Client: The target is a C2 domain-containing protein from Phaseoleae.

Target sequence: MPNLEFTLLSAEGLHLRGKPANKDVFVVVRADSIASHTTATATGSNGSLSWNEAFMVEVGPHARCVTIEVKCRTGAGERDVGVARIALSDFLGGSGPDLQVMCYRLRDWDGRENGIVNFSVRMVSPTPSPPQATADENDCESSLG

Starting binder: GKLVLQLLDKDGKVLGSREIDLSKVKINEKSRYVIRDNDDTVLGNLTVLLKPDSDSDSIDRIKVVFNLLSDKSLNLTKGDDDINAIRLVMKD

The two are predicted to dock like this:
């Protein structure tokens, strides 16, 4: 299975309840329902924030996409800001040694656009591959729909 | 809108910047741009691909592949390299 060196760079244009989402914003990245990475919180201005946080993402044998959930911590707990789903095919057919920077539209729970999230991906040496791992954009598009 | 890509050092200083007018970028077709430093020296190439939402005419995702062409080093997680951060800004 391929391992991904994933760097969560930044987000911009984020709004929560009609106002820029500027405080205590964090991101949860996962390739399946069990494994995830949660960034540190960030604070920014005018709905723009940076994390620049790198981590490894293991792509399980049945994973089809990576899900990026942007959330903010509030006095009442957490609030969902937006979600993006990245088909694994978006970066598996690309330039392996080059840095791939992705800019994905975030969408809220109503499917409405709410800013963008920026990240980079680099493929790294996989563990011994299982014989039936697949990454296909068709399989990914409905995972959180 | 416009996409501005900036390459930054560990102190947040902009080493190079490129603005791309997305209204002039063909959808579903790779477009290549040069990003230069403050001395007008090539830092690298940007290959941009716009993908629309299947259910609307809005752009759903933008893929930008940065190919480093200078002898500068790049590491987005460690502070000992020449290029330590990338910033993407969408403008109206």
């Amino acid at each position: 299975m391929p391992n991904l060196e994933f760097t969560l760079l930044s987000a911009e244009g984020l709004h929560l309840r009609g106002k820029p989402a500027n405080k205590d914003v964090f991101v949860v990245v996962r390739a399946d329902s069990i494994a995830s990475h949660t960034t540190a919180t960030a604070t920014g201005s005018n709905g723009s924030l940076s994390w620049n946080e790198a981590f490894m993402v293991e792509v399980g044998p049945h994973a089809r996409c990576v899900t990026i959930e942007v959330k903010c911590r509030t006095g009442a707990g957490e609030r969902d800001v937006g979600v993006a789903r990245i088909a694994l095919s978006d970066f598996l057919g690309g330039s392996g040694p080059d840095l791939q920077v992705m800019c994905y539209r975030l969408r809220d729970w109503d499917g409405r656009e709410n800013g963008i999230v920026n990240f980079s991906v680099r493929m790294v040496s996989p563990t011994p591959s299982p014989p039936q791992a697949t990454a296909d954009e068709n399989d990914c598009e409905s995972s959180l729909g | 809108g416009k996409l501005v890509l900036q390459l930054l050092d560990k102190d947040g200083k902009v080493l190079g910047s490129r603005e791309i007018d997305l209204s002039k970028v063909k959808i579903n077709e790779k477009s290549r741009y040069v990003i230069r430093d403050n001395d007008d020296t090539v830092l690298g190439n940007l290959t941009v691909l716009l993908k629309p939402d299947s259910d609307s005419d809005s752009i759903d995702r933008i893929k930008v592949v940065f190919n480093l062409l200078s002898d500068k080093s790049l590491n987005l997680t460690k502070g000992d390299d020449d290029i330590n951060a990338i910033r993407l800004v969408m403008k109206d």

Consultant: Every structure and binding effect discussed here is predicted by computer, and none is measured in a laboratory.

Client: The first mutant carries L68Y, in the binder's strand 5. How does it do?

Consultant: It ranks far lower than the starting design. L68 has no stable contact with the target, yet with tyrosine there the binder cannot be placed reliably. The larger ring may disturb the binder's own packing, though the contacts don't reveal a cause.

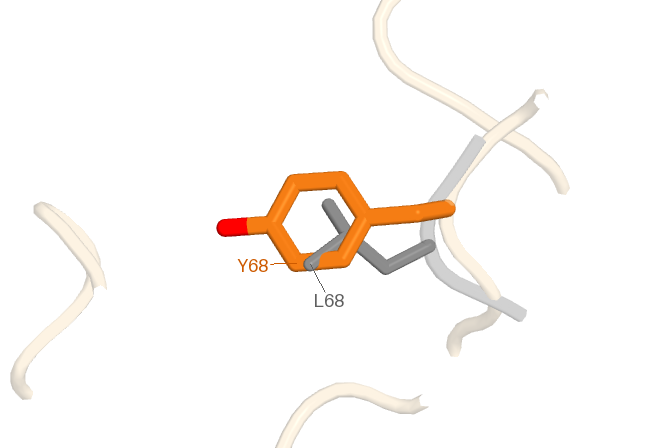
Binder edit L68Y overlaid on the earlier pose, with the old side chain gray and the new one orange; target residues, blue in close-ups, are too distant to appear. The close-ups each come from a single predicted structure, whose polar contacts are dashed; the text follows the consensus of the predictions, so the two can differ.

Client: What about L88N, in strand 7?

Consultant: That is far inferior to the start by the score. L88 rests against target N118, whereas the asparagine mutant has no dependable binding arrangement. An amide might seem a natural partner for N118, but the site probably needs leucine's nonpolar bulk.

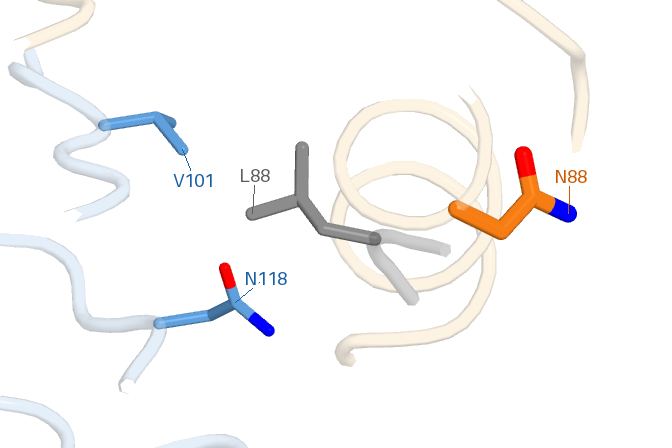
Binder edit L88N beside target V101 and N118.

Client: And D60E in strand 5, together with M90H in strand 7?

Consultant: This mutant ranks far higher and becomes the best design so far, so both edits carry forward. Like the aspartate, E60 makes a backbone hydrogen bond with target R105 and a salt bridge with target R107, but its longer side chain also lies against R105. H90 keeps methionine's contact with target E12, reaches target C103 and hydrogen-bonds to target N118, as suits a ring that offers both a flat face and polar nitrogens. These gains seem to outweigh binder D53 coming near the similarly charged target E113. This comparison cannot divide the credit between the edits.

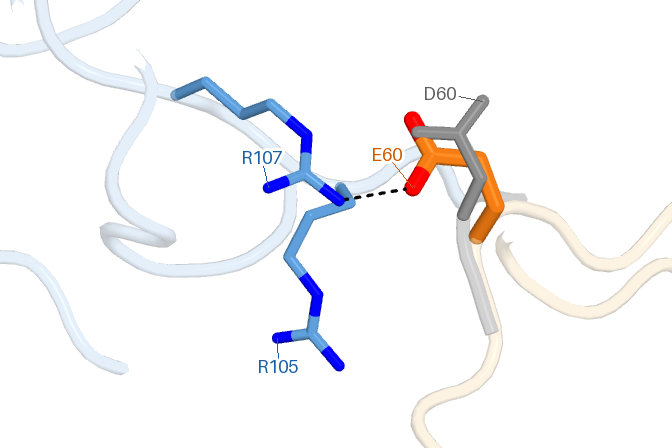
Binder edit D60E with target R105 and R107.

Client: From that design, what does L88P do?

Consultant: It ranks far lower. In the best design so far, L88 nestles among target L9, V101 and N118, and with proline no trustworthy complex emerges. Proline has less reach and lacks the backbone NH used in strand pairing, so it may damage both the contact patch and strand 7.

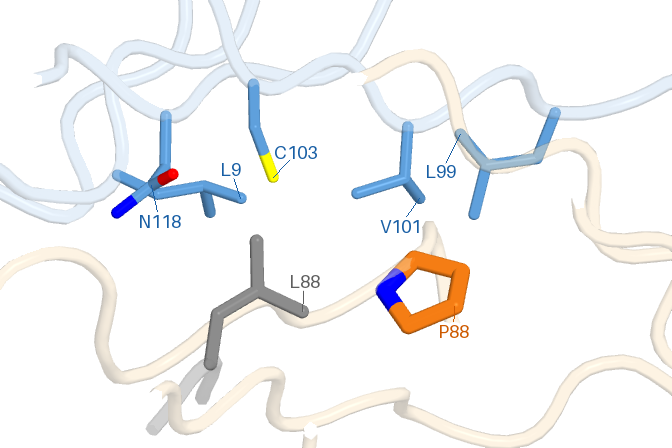
Binder edit L88P overlaid on the earlier pose, among target L9, L99, V101, C103 and N118.

Client: Suppose L88P comes with V64I, in strand 5?

Consultant: By the score, the pair is far inferior. Beforehand, V64 pairs its backbone with target V101, and L88 covers the patch around target L9. Afterward, the binder's position is uncertain. L88P does this much harm alone, so we learn little about V64I.

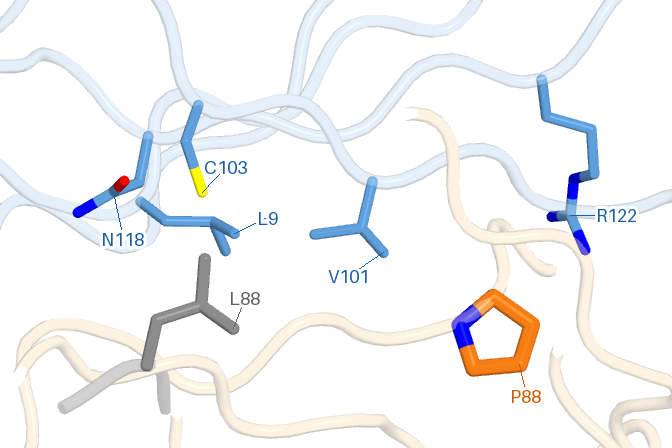
Binder edit L88P from the double mutant, overlaid on the earlier pose near target L9, V101, C103, N118 and R122.

Client: How does I83P fare, further back along strand 7?

Consultant: It ranks far lower than the best design so far. I83 makes no lasting contact with the target, but replacing it leaves no convincing placement for the binder. My inference is that proline distorts the strand that presents binder I86, L88 and H90.

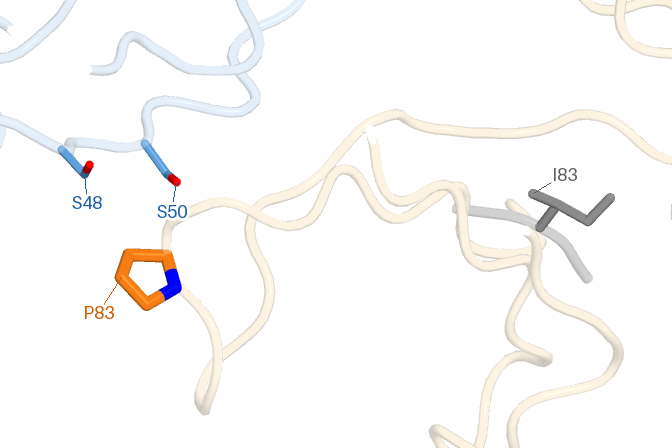
Binder edit I83P overlaid on the earlier pose, with target S48 and S50.

Client: What happens with V65I, in strand 5?

Consultant: The ranking is essentially unchanged, and valine stays. V65 only grazes target L99 and Q100, while isoleucine leans on target D98. Both are branched side chains that suit a strand, and extra hydrocarbon beside an aspartate apparently adds little.

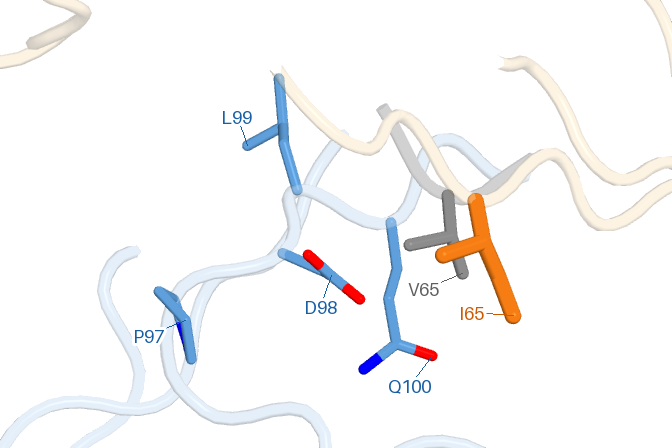
Binder edit V65I alongside target P97, D98, L99 and Q100.

Client: And S56P in a loop, combined with F66R in strand 5?

Consultant: That combination is far inferior by the score. F66 lies against target L99 and shares a backbone hydrogen bond with it, while S56 brushes target E113. Neither replacement holds a contact, and the binder sits differently. Trading an aromatic ring for a charge beside leucine is a plausible cause, but the proline could contribute too.

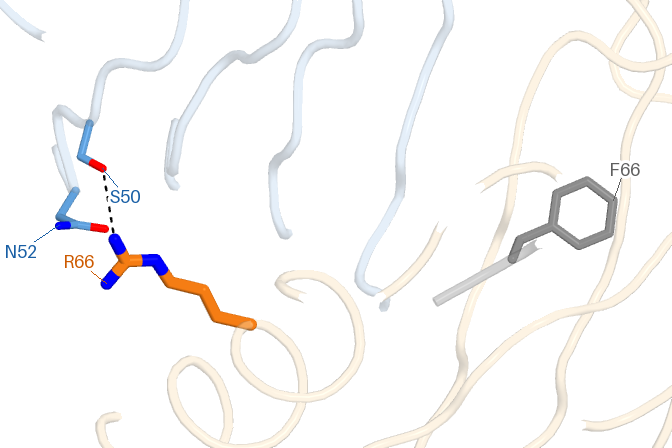
Binder edit F66R, with the old binder overlaid on the new pose near target S50 and N52.

Client: What does the loop edit L76Q give?

Consultant: A mutant that ranks lower. L76 touches target T7, and glutamine keeps that contact while adding hydrogen bonds to target T7 and S120. Polar groups must give up water to bond with each other, so the new bonds may not repay the loss of leucine's nonpolar surface.

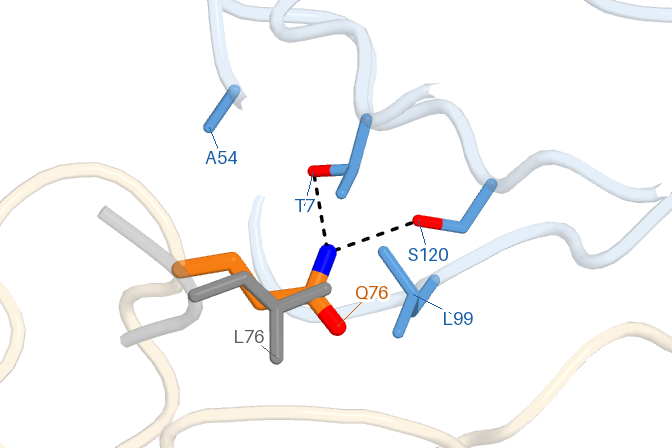
Binder edit L76Q among target T7, A54, L99 and S120.

Client: How about E60D with V65I, both in strand 5?

Consultant: This is inferior by the score. D60 retains the backbone bond to target R105 and the salt bridge to target R107, but loses glutamate's packing against R105. I65 again meets target D98. Since V65I alone is neutral, the shorter acid is the likely cause, which suggests that reach matters here even when charge is preserved.

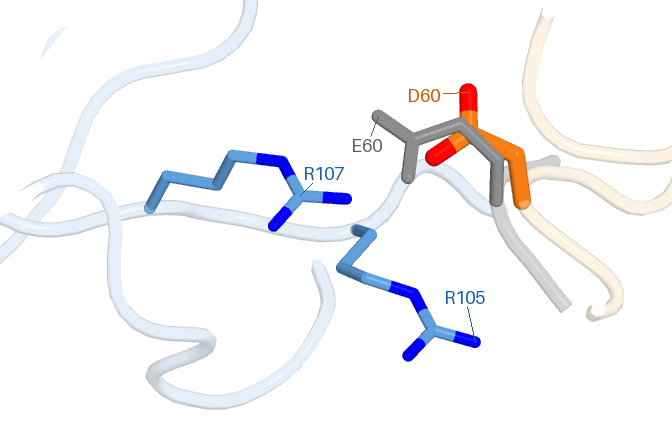
Binder edit E60D next to target R105 and R107.

Client: What about I59M, in the loop leading into strand 5?

Consultant: It comes out about level, and the edit is not kept. Either residue hydrogen-bonds to target R105 through its backbone. Methionine also reaches target I116, and binder D53 is no longer close to the like charge of target E113. Both changes look helpful, so the contacts don't explain the lack of gain.

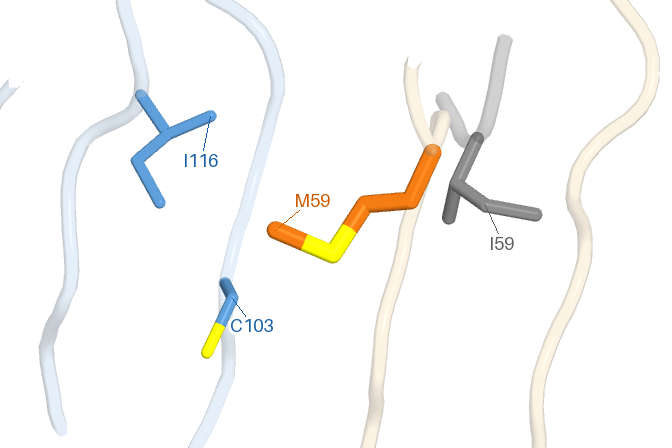
Binder edit I59M with target C103 and I116.

Client: And S56F in that loop, paired with E60I?

Consultant: Together they rank far lower. F56 loses serine's faint contact with target E113. I60 still touches target R105, but the backbone bond to it and the salt bridge to target R107 are gone. The binder shifts, and its I59 also loses a hydrogen bond to R105. Removing an acid from beside these arginines probably hurts, although neither edit is tested alone.

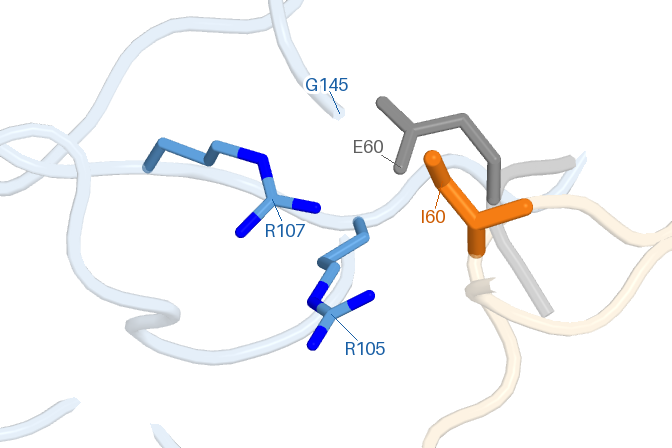
Binder edit E60I with target R105, R107 and G145.

Client: What does V64I do on its own?

Consultant: It is superior by the score and carries forward into the best design so far. I64 keeps valine's backbone pairing with target V101. The gains appear elsewhere: binder L3 meets target C103, and binder K63 forms a salt bridge with target D90. The slightly larger side chain may adjust how the strand settles. This also points to L88P as the problem when those edits are combined.

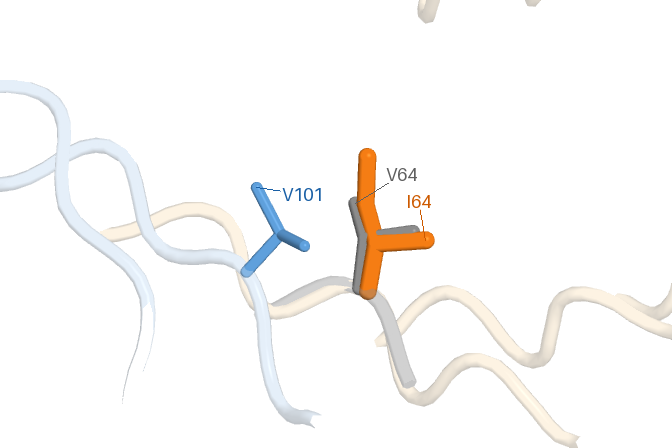
Binder edit V64I opposite target V101.

Client: Building on that, how do L3V in strand 1 and N67S in strand 5 perform?

Consultant: The mutant ranks lower. The shorter V3 loses leucine's contact with target C103, while S67 turns a glancing contact with target D98 into a hydrogen bond. Binder K63 gives up its salt bridge with target D90 and rests on target Q100. Binder L74 exchanges packing against target L99 for a backbone hydrogen bond to target R122, and binder L88 picks up C103. The losses seem to outweigh the gains, but I cannot assign them to either edit.

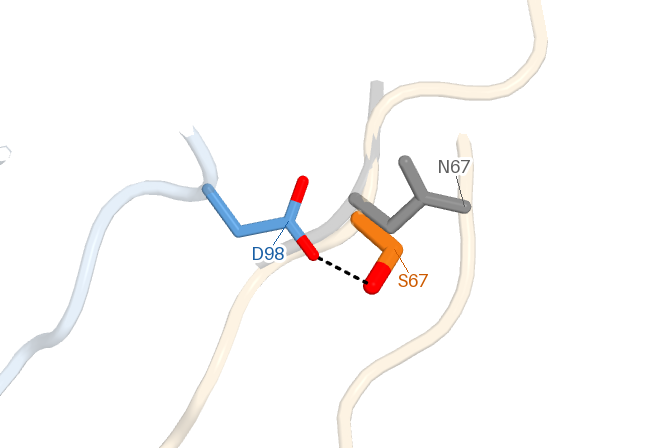
Binder edit N67S beside target D98.

Client: What about L68Y together with V89E, in strand 7?

Consultant: By the score, it is far inferior to the best design so far. Neither L68 nor V89 steadily touches the target, yet the mutant has no reliable docking position. That echoes L68Y alone, so tyrosine may be enough to account for it, and the part played by V89E is unclear.

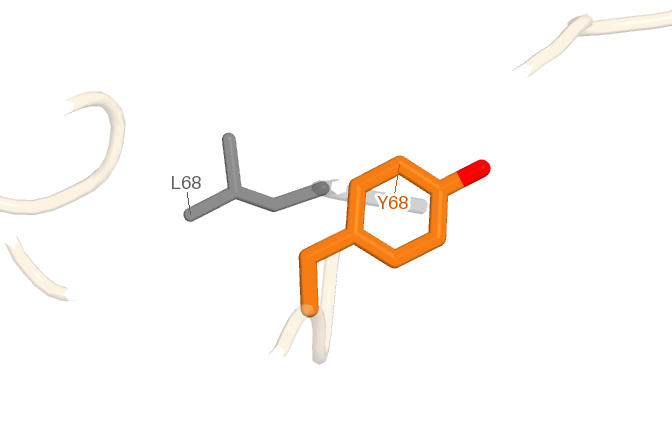
Binder edit L68Y from the double mutant, overlaid on the earlier pose with no target residue near enough to draw.

Client: And N84P, also in strand 7?

Consultant: It ranks far lower. Position 84 has no persistent target contact before or after. Elsewhere, binder I64 gains packing against target V101 and binder N67 bonds to target D98, but binder L3 leaves target C103 and binder K63 loses its salt bridge to target D90. Proline may bend the strand and pass that disturbance on to the interface.

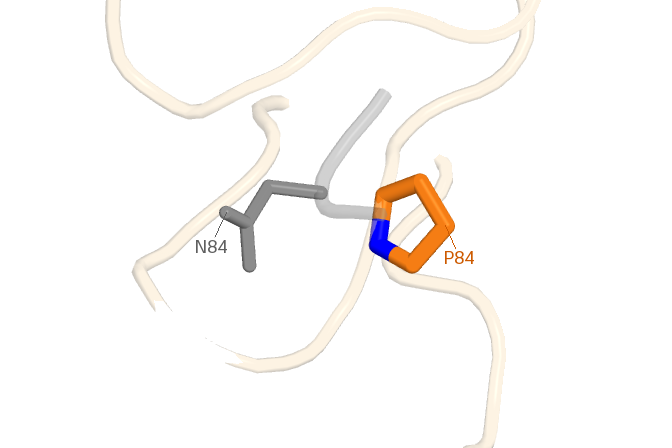
Binder edit N84P, with the old binder overlaid on the new pose and no target residue in range.

Client: How does K51R in strand 4 do alongside V89E?

Consultant: That mutant is inferior by the score. Neither position engages the target consistently, with either the old or the new side chain. Binder K63 again loses its salt bridge to target D90, which may contribute, but the contacts don't show how either edit would cause that.

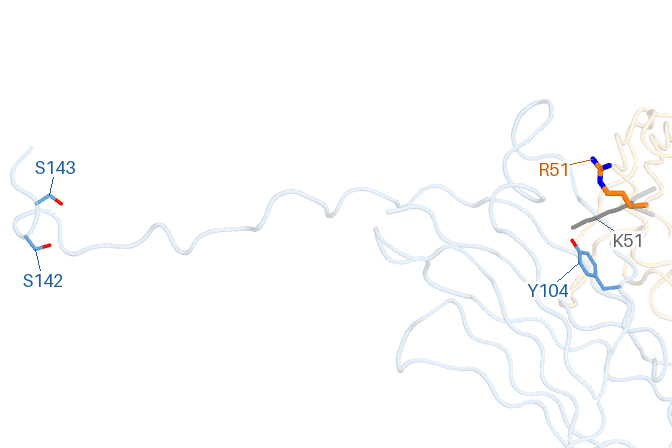
Binder edit K51R with target Y104, S142 and S143.

Client: Which design is best overall?

Consultant: The one carrying D60E, V64I and M90H. It ranks far higher than the start, and its interface is predicted with confidence.

Final binder: GKLVLQLLDKDGKVLGSREIDLSKVKINEKSRYVIRDNDDTVLGNLTVLLKPDSDSDSIERIKIVFNLLSDKSLNLTKGDDDINAIRLVHKD

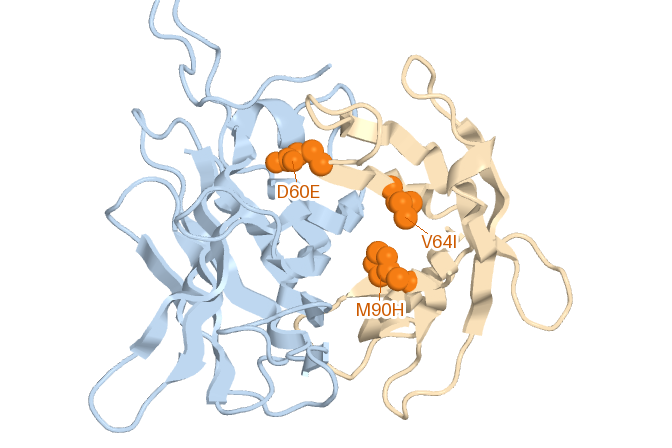
The whole final complex, with the target pale blue, the binder pale orange and side chains that differ from the start as orange spheres.

Client: So what does this target want from a binder?

Consultant: The predictions favor strand pairing, with the backbones of binder E60, I62, I64 and F66 bonded to target R105, C103, V101 and L99. Isoleucine is preferred to valine at 64, and apparently glutamate to aspartate at 60, although E60's side-chain contacts are not evident in the final model. Complementary charges flank the strand there: binder D53 meets target R107, and binder R61 and K63 meet target D90.

They also favor nonpolar side chains at binder 66, 74, 76, 86 and 88, covering the surface around target L9, L99 and V101. Binder L3 rests on target C103, and histidine at binder 90 combines packing with a hydrogen bond to target N118.

They disfavor proline at binder 83, 84 and 88, amides in place of L76 or L88, and tyrosine at 68. F66R, E60I and V89E are suspect, though seen only alongside other edits. An added hydrogen bond or contact does not ensure better predicted binding, and residues that make no steady contact with the target can still matter greatly.